Substitutions in a minibinder against an RxLR effector protein

The target is an RxLR effector protein from the Patescibacteria group.

Target sequence: MKLGDFARKHKTLFWSTNAYDQLDERAVVEAVLNYGDWETVKELFSIIGIKRTAEVFREWTRPELSRTNYYPKITHYFRLYFDRYAH

Starting binder: SRARELLKEIVELVKKKLKELGDEDAEEIAEEIERRFERNIDKSKNPEEFLEELLEELKSEKLKNKRSIYETALQYAREFDLFSYAREFLKEQ

The predicted pose of the binder on its target:
């Protein structure tokens, strides 16, 4: 499944656009981790991989950044989750 | 139950507000919100208070555009869901 097809399937998470095939990986990961349910998160893992998802998440939640698009509770949860399951 | 009555009211209000704004996906998002809360409503210790807060937010004149309605509804659904996930994750250790 292409990333655009995944976004189209879960279009309620991407309410700001209809151009699903033009969404970049960062935007998809942010929307899914911030707003998706656990089944949708697992579906994302099956498409781009847990390791790649963790890389994207870690890049944009680095402590050196003055701002992040991830909610604090989401940041905390997925930091622990990826530390355990995304070697 | 009172929690399910609140959820029904929330779903109808989301649908109504988004239809008034011309959102073609109003029914789809309302149905997704309903499914996500229904999945966890019996697992929650005090769902009425949580759902009352969401309903109050949706009635607020501050939520008057598509983006704010989506963000609020999905954020509440995610938070309702996340506490269940976090608890389950910790148990697996």
């Amino acid at each position: 499944m292409k990333l655009g097809d995944f976004a189209r399937k879960h279009k309620t998470l991407f309410w700001s656009t209809n151009a699903y095939d033009q969404l970049d990986e960062r935007a998809v990961v942010e929307a899914v981790l911030n707003y998706g349910d656990w089944e949708t998160v697992k579906e994302l893992f099956s498409i781009i991989g847990i390791k790649r998802t963790a890389e994207v998440f870690r890049e944009w939640t680095r402590p050196e950044l003055s701002r992040t698009n991830y909610y604090p509770k989401i940041t905390h949860y997925f930091r622990l989750y990826f530390d355990r399951y995304a070697h | 139950s009172r929690a399910r009555e609140l959820l029904k009211e929330i779903v109808e209000l989301v649908k109504k507000k988004l239809k008034e704004l011309g959102d073609e996906d109003a029914e789809e998002i309302a149905e997704e919100i309903e499914r996500r809360f229904e999945r966890n409503i019996d697992k929650s210790k005090n769902p009425e208070e949580f759902l009352e807060e969401l309903l109050e937010e949706l009635k607020s004149e501050k939520l008057k555009n598509k983006r704010s309605i989506y963000e609020t509804a999905l954020q509440y659904a995610r938070e309702f869901d996340l506490f269940s996930y976090a608890r389950e994750f910790l148990k697996e250790q």

All structures and effects on binding described here are computed predictions, not measurements.

Problem: With the starting binder as the template, what do Leu74Ile and Arg78Lys in helix 4 do?

Solution: They bring a large predicted loss. In the template, Leu74 rests on target Trp15 and Tyr35, while Arg78 hydrogen-bonds to the backbone of target Leu33 and Gly36. The variant cannot be placed reliably, so neither substitution can be singled out.

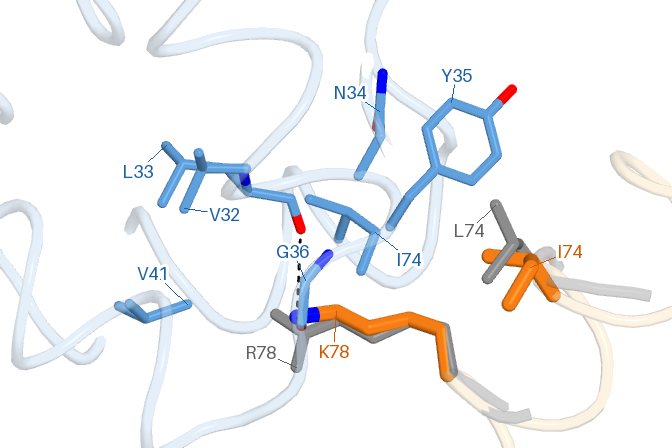
Arg78Lys and Leu74Ile near target Leu33, Tyr35 and Gly36, with old side chains gray, new ones orange and target residues blue. In every panel, a dashed line is a polar contact in that particular model; the text counts only contacts that most of the models share.

Problem: How does the binder respond to Arg36Leu in helix 2 and Glu71Tyr in helix 4?

Solution: Predicted binding is much weaker, and the complex is uncertain. Leucine cannot supply Arg36's side-chain hydrogen bond to the backbone of target Tyr35, and tyrosine may be too bulky where Glu71 meets target Trp15.

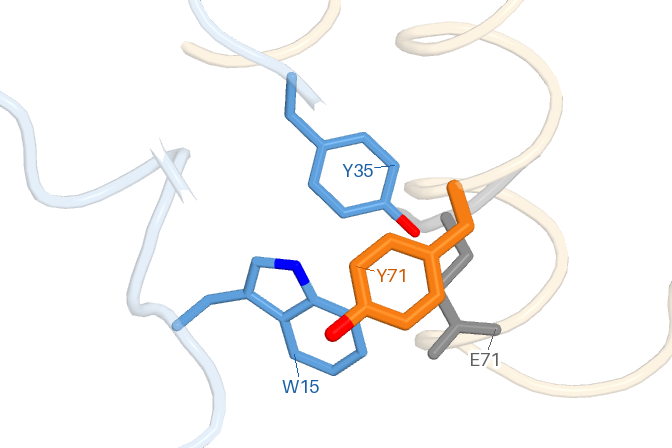
Glu71Tyr beside target Trp15 and Tyr35.

Problem: What follows from Asp81Ala in helix 4 and Gln93Glu at the binder's tail?

Solution: A large predicted loss follows, with no dependable binding position. The original residues only graze target Asp37 and Arg84, respectively, so their contacts do not explain it.

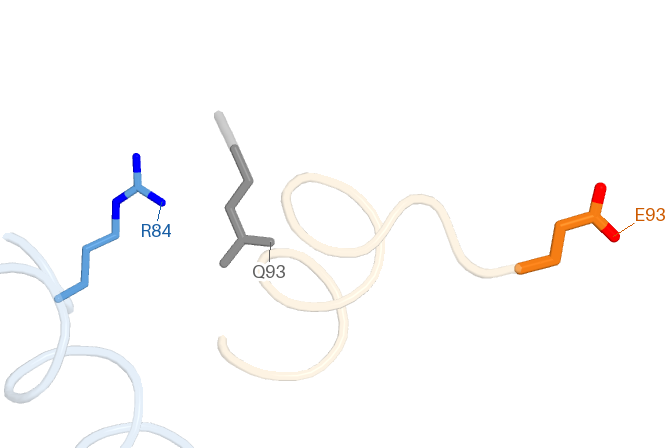
Gln93Glu near target Arg84, with the variant laid onto the template's pose.

Problem: How do Leu74Val and Tyr85His, both in helix 4, fare?

Solution: Predicted binding is far weaker, and no convincing complex forms. Shorter valine may fail to reach target Trp15 and Tyr35. Histidine offers less nonpolar surface where binder Tyr85 lay against target Asp37 and Trp38.

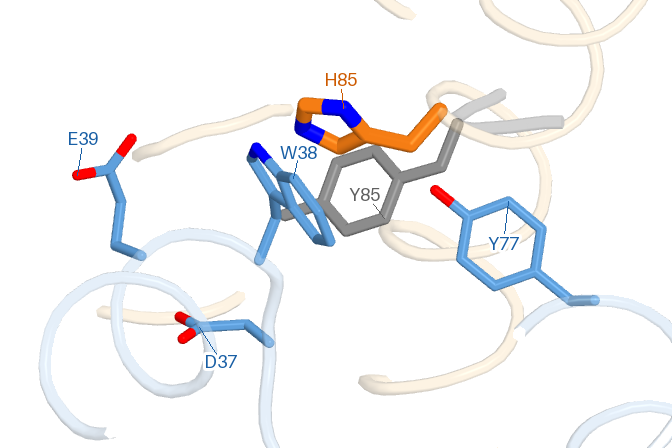
Tyr85His near target Asp37, Trp38 and Tyr77.

Problem: What happens when Arg78Lys is paired with Asp81Glu?

Solution: The pair gives a predicted gain. Lys78 keeps the backbone hydrogen bonds to target Leu33 and Gly36 and adds contact with Asn34; its charged amine suits backbone oxygens. The longer Glu81 makes fuller contact with target Asp37. Lysine is evidently acceptable here, casting suspicion on Leu74Ile in the earlier pairing. This variant becomes the template.

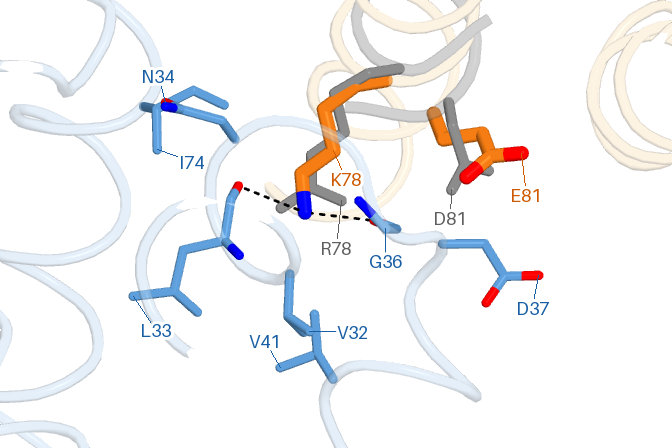
Arg78Lys and Asp81Glu beside target Leu33, Gly36 and Asp37.

Problem: What is the effect of Arg67Ser and Gln75Arg in helix 4?

Solution: Predicted binding is stronger. Ser67 hydrogen-bonds to target Trp15, which arginine only leaned on, and Arg75 retains contact with target Tyr71. Binder Glu71 and Lys78 gain hydrogen bonds to target Tyr71 and the Val32 backbone, respectively, perhaps outweighing Glu79's lost salt bridge to target Lys73. Both substitutions enter the template.

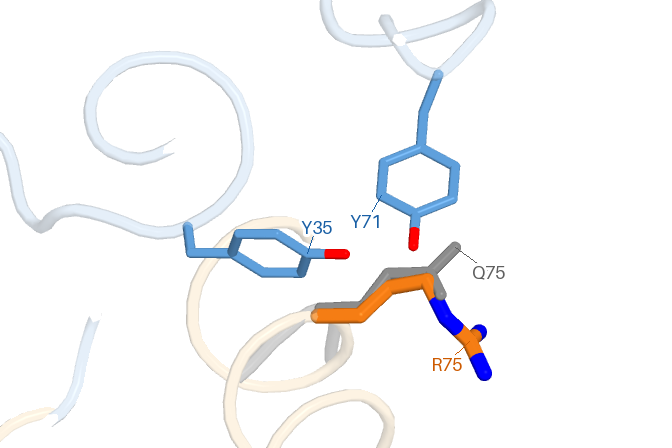
Gln75Arg near target Tyr35 and Tyr71.

Problem: How do Lys78Gln and Glu81Tyr compare with the template?

Solution: The predicted loss is large. Gln78 keeps two backbone hydrogen bonds but loses the one to target Val32, along with a positive charge that probably suits this site. Binder Tyr81 touches target Trp38 instead of Asp37, possibly displacing binder Tyr85, which loses Trp38.

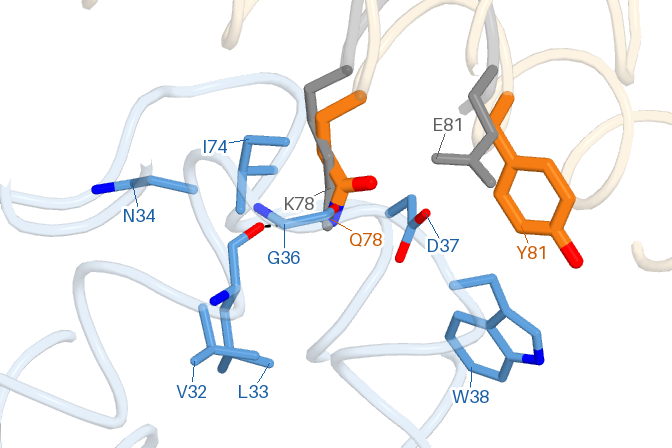
Lys78Gln and Glu81Tyr near target Val32, Leu33, Asp37 and Trp38.

Problem: What comes of Ser67Ile and Glu92Met, at opposite ends of the binder's helix 4?

Solution: Predicted binding is weaker. Ile67 touches target Trp15 but cannot replace serine's hydrogen bond, a plausible cost. Position 92 goes from no lasting contact to merely brushing target Arg84 and Tyr85.

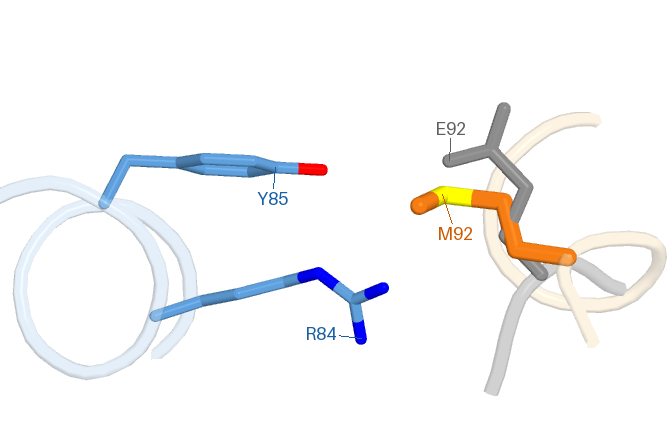
Glu92Met near target Arg84 and Tyr85.

Problem: How does the binder take Glu32Pro in helix 2 with Tyr70Phe in helix 4?

Solution: It suffers a large predicted loss. Phe70 still lies against target Trp15, but Pro32 loses the hydrogen bond to target Thr12. Binder Asp25 loses its salt bridge to target Lys11, and Glu28 and Ile29 leave Thr12, suggesting that proline distorts helix 2.

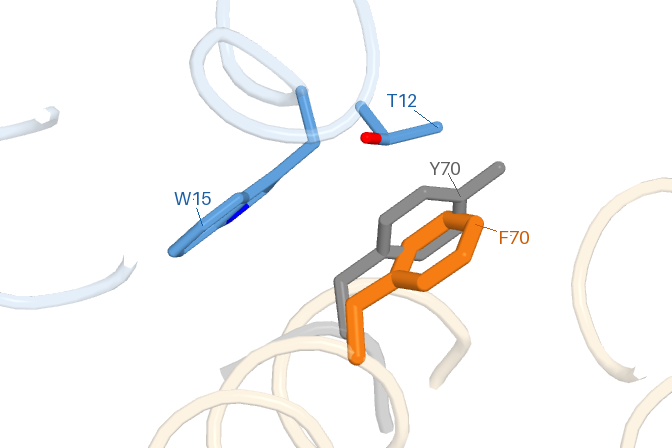
Tyr70Phe near target Thr12 and Trp15.

Problem: What do Glu71Ala and Tyr85Leu in helix 4 do?

Solution: Together they yield a predicted gain. Ala71 gives up the hydrogen bond to target Tyr71 but still touches target Trp15 and Tyr35, and Leu85 keeps target Trp38 and Tyr77. Smaller nonpolar side chains may let the helix settle against these rings: binder Arg75 now reaches Tyr35, and Glu81 reaches Trp38. This variant is the new template.

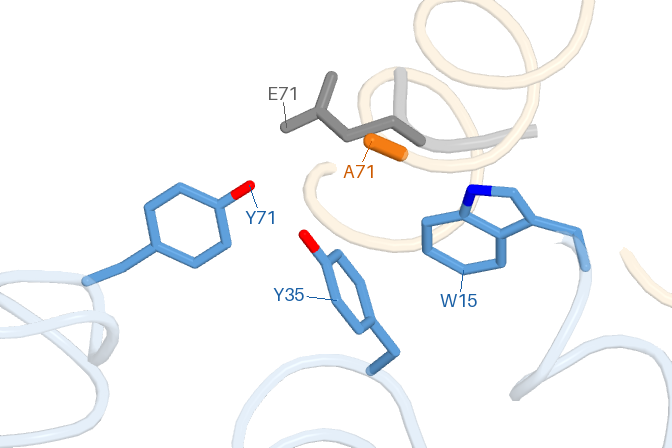
Glu71Ala beside target Trp15, Tyr35 and Tyr71.

Problem: What results from Arg39Met in helix 2 with Lys78Arg?

Solution: The result is a predicted loss. Neutral methionine forfeits the salt bridge to target Asp37, a likely cost. Arg78 keeps lysine's backbone hydrogen bonds and adds contact with target Gly36 and Phe78, yet the pair still falls short.

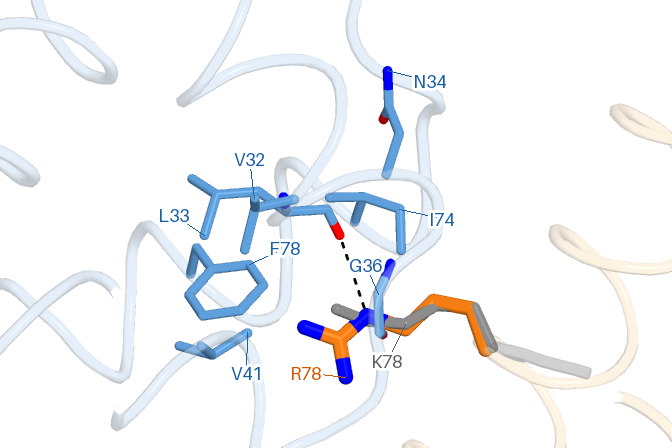
Lys78Arg near target Leu33, Gly36 and Phe78.

Problem: And if Lys78Arg is combined with Arg36Tyr?

Solution: Predicted binding is much weaker. Arg78 makes the same contacts as in the previous variant, and Tyr36 hydrogen-bonds to the backbone of target Tyr35 and Asp37, although binder Arg75 loses Tyr35. Removing a positive charge beside acidic Asp37 may matter more than the added contacts.

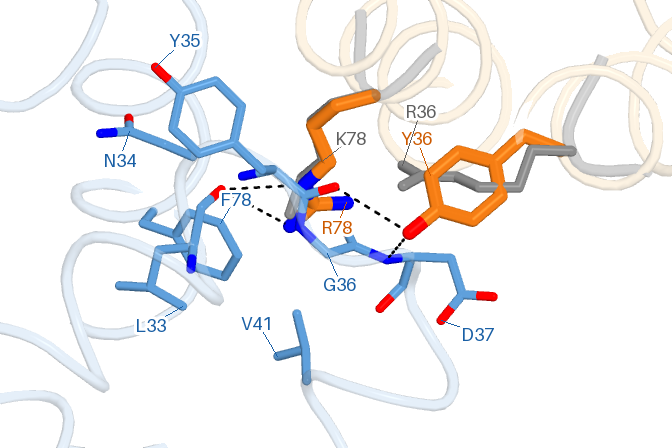
Lys78Arg and Arg36Tyr near target Tyr35, Gly36 and Asp37.

Problem: How do Phe89Val and Glu92Trp, late in helix 4, affect the binder?

Solution: Predicted binding is essentially unchanged. Phe89 lay against target Leu80, Tyr81, Arg84 and Tyr85; valine rests only on Tyr81, with a backbone hydrogen bond to Tyr85. Trp92 loses glutamate's hydrogen bond to that same Tyr85. Binder Leu90 may compensate by reaching target Tyr77, Leu80 and Tyr81. The template stays.

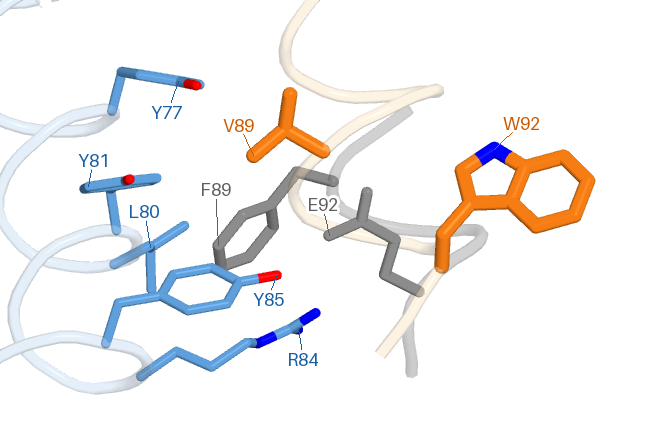
Phe89Val and Glu92Trp near target Leu80, Tyr81, Arg84 and Tyr85.

Problem: What is the outcome of Lys66Met and Ser67Trp, early in helix 4?

Solution: There is a large predicted loss, and the binder's placement is unresolved. Lys66 only skimmed target Trp15, whereas Ser67 hydrogen-bonded to it. A rigid tryptophan in serine's place may crowd that ring.

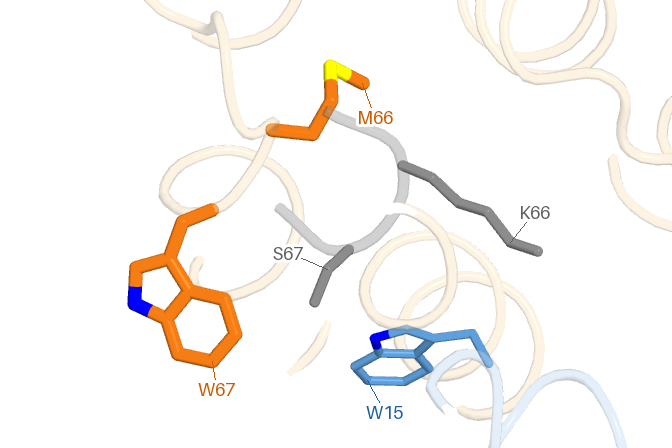
Ser67Trp and Lys66Met near target Trp15, with the variant laid onto the template's pose.

Problem: How do Ala71Leu and Leu82Val in helix 4 perform?

Solution: Predicted binding is far weaker. Leu71 touches target Trp15 and Tyr35 as alanine did, but its bulk may explain why binder Arg75 loses Tyr35. Val82, shorter than leucine, keeps target Tyr77 and loses target Lys73 and Ile74.

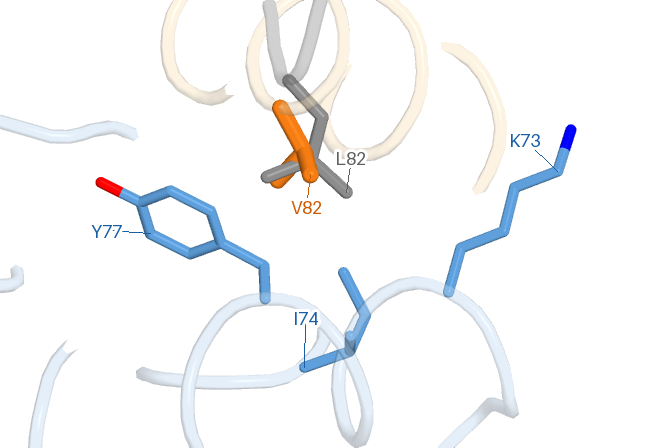
Leu82Val near target Lys73, Ile74 and Tyr77.

Problem: What happens with Tyr70Ser and Leu85Tyr in the binder?

Solution: They cause a large predicted loss. Ser70 still touches target Trp15, with less surface to offer. Binder Tyr85 holds neither target Trp38 nor Tyr77, and Phe89 and Glu92 lose hydrogen bonds. Since tyrosine made good contact from position 85 in earlier templates, its effect probably depends on the other substitutions.

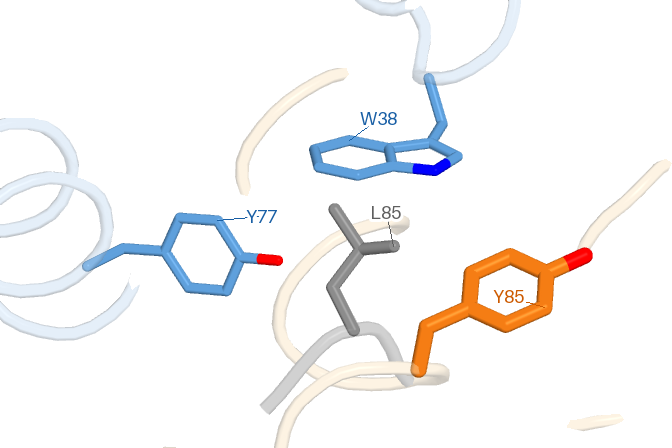
Leu85Tyr near target Trp38 and Tyr77.

Problem: What do Glu32Asp in helix 2 and Glu81Lys in helix 4 produce?

Solution: Predicted binding is much weaker, with no trustworthy arrangement. Aspartate may be too short for Glu32's hydrogen bond to target Thr12. Lysine cannot accept a hydrogen bond from the backbone of target Trp38, as Glu81 probably does.

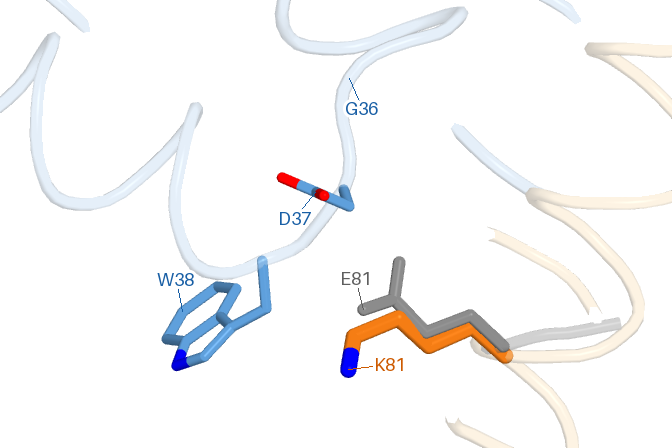
Glu81Lys near target Gly36, Asp37 and Trp38.

Problem: How do Glu28Lys in helix 2 and Leu82Phe in helix 4 fare?

Solution: Neither a predicted gain nor a loss emerges. Lys28 loses the salt bridge to target Lys11 but still touches it. Phe82 keeps target Tyr77 and reaches Trp38, while binder Leu85 loses both. Binder Phe83 takes over target Lys73 and Ile74, and binder Arg35 pairs with target Asp37. These exchanges apparently balance, and the template stays.

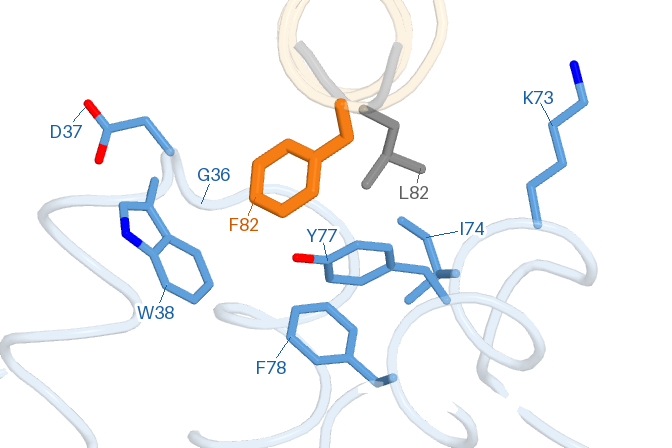
Leu82Phe near target Trp38, Lys73, Ile74 and Tyr77.

The best design carries Arg67Ser, Glu71Ala, Gln75Arg, Arg78Lys, Asp81Glu and Tyr85Leu. Its modelled interface is confident, and its predicted binding is far stronger than the starting binder's.

Final binder: SRARELLKEIVELVKKKLKELGDEDAEEIAEEIERRFERNIDKSKNPEEFLEELLEELKSEKLKNKSSIYATALRYAKEFELFSLAREFLKEQ

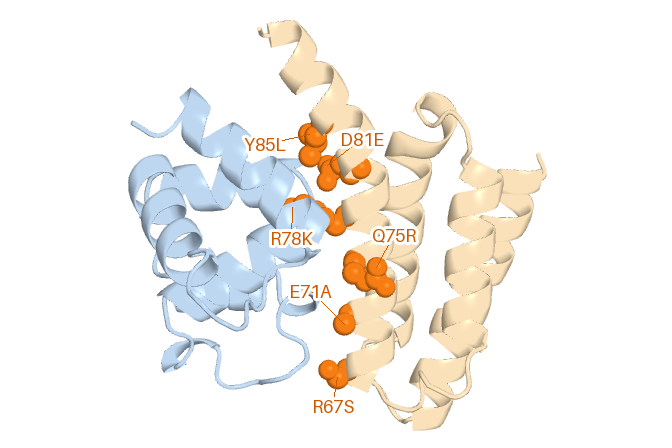
The final complex, with the target pale blue, the binder pale orange and side chains that differ from the start as orange spheres.

Because substitutions came in pairs, preferences at single positions remain inferences. The predictions favor a helix 4 fitted closely to target Trp15 and Tyr35, with a small hydrogen-bonding serine at binder position 67, tyrosine at 70, alanine at 71, leucine at 74 and arginine at 75. They favor Lys78 against the backbone of target Leu33 and Gly36, Glu81 by target Trp38, and nonpolar side chains at 82, 85 and around 89 along the target surface from Trp38 and Ile74 to Tyr81. In binder helix 2, they favor Glu32 for target Thr12 and positive charges at 36 and 39 beside target Asp37.

They disfavor large hydrophobic residues at binder positions 67 and 71, branching next to the backbone at 74 and 82, proline within helix 2, and removing the charge at 36, 39 or 78.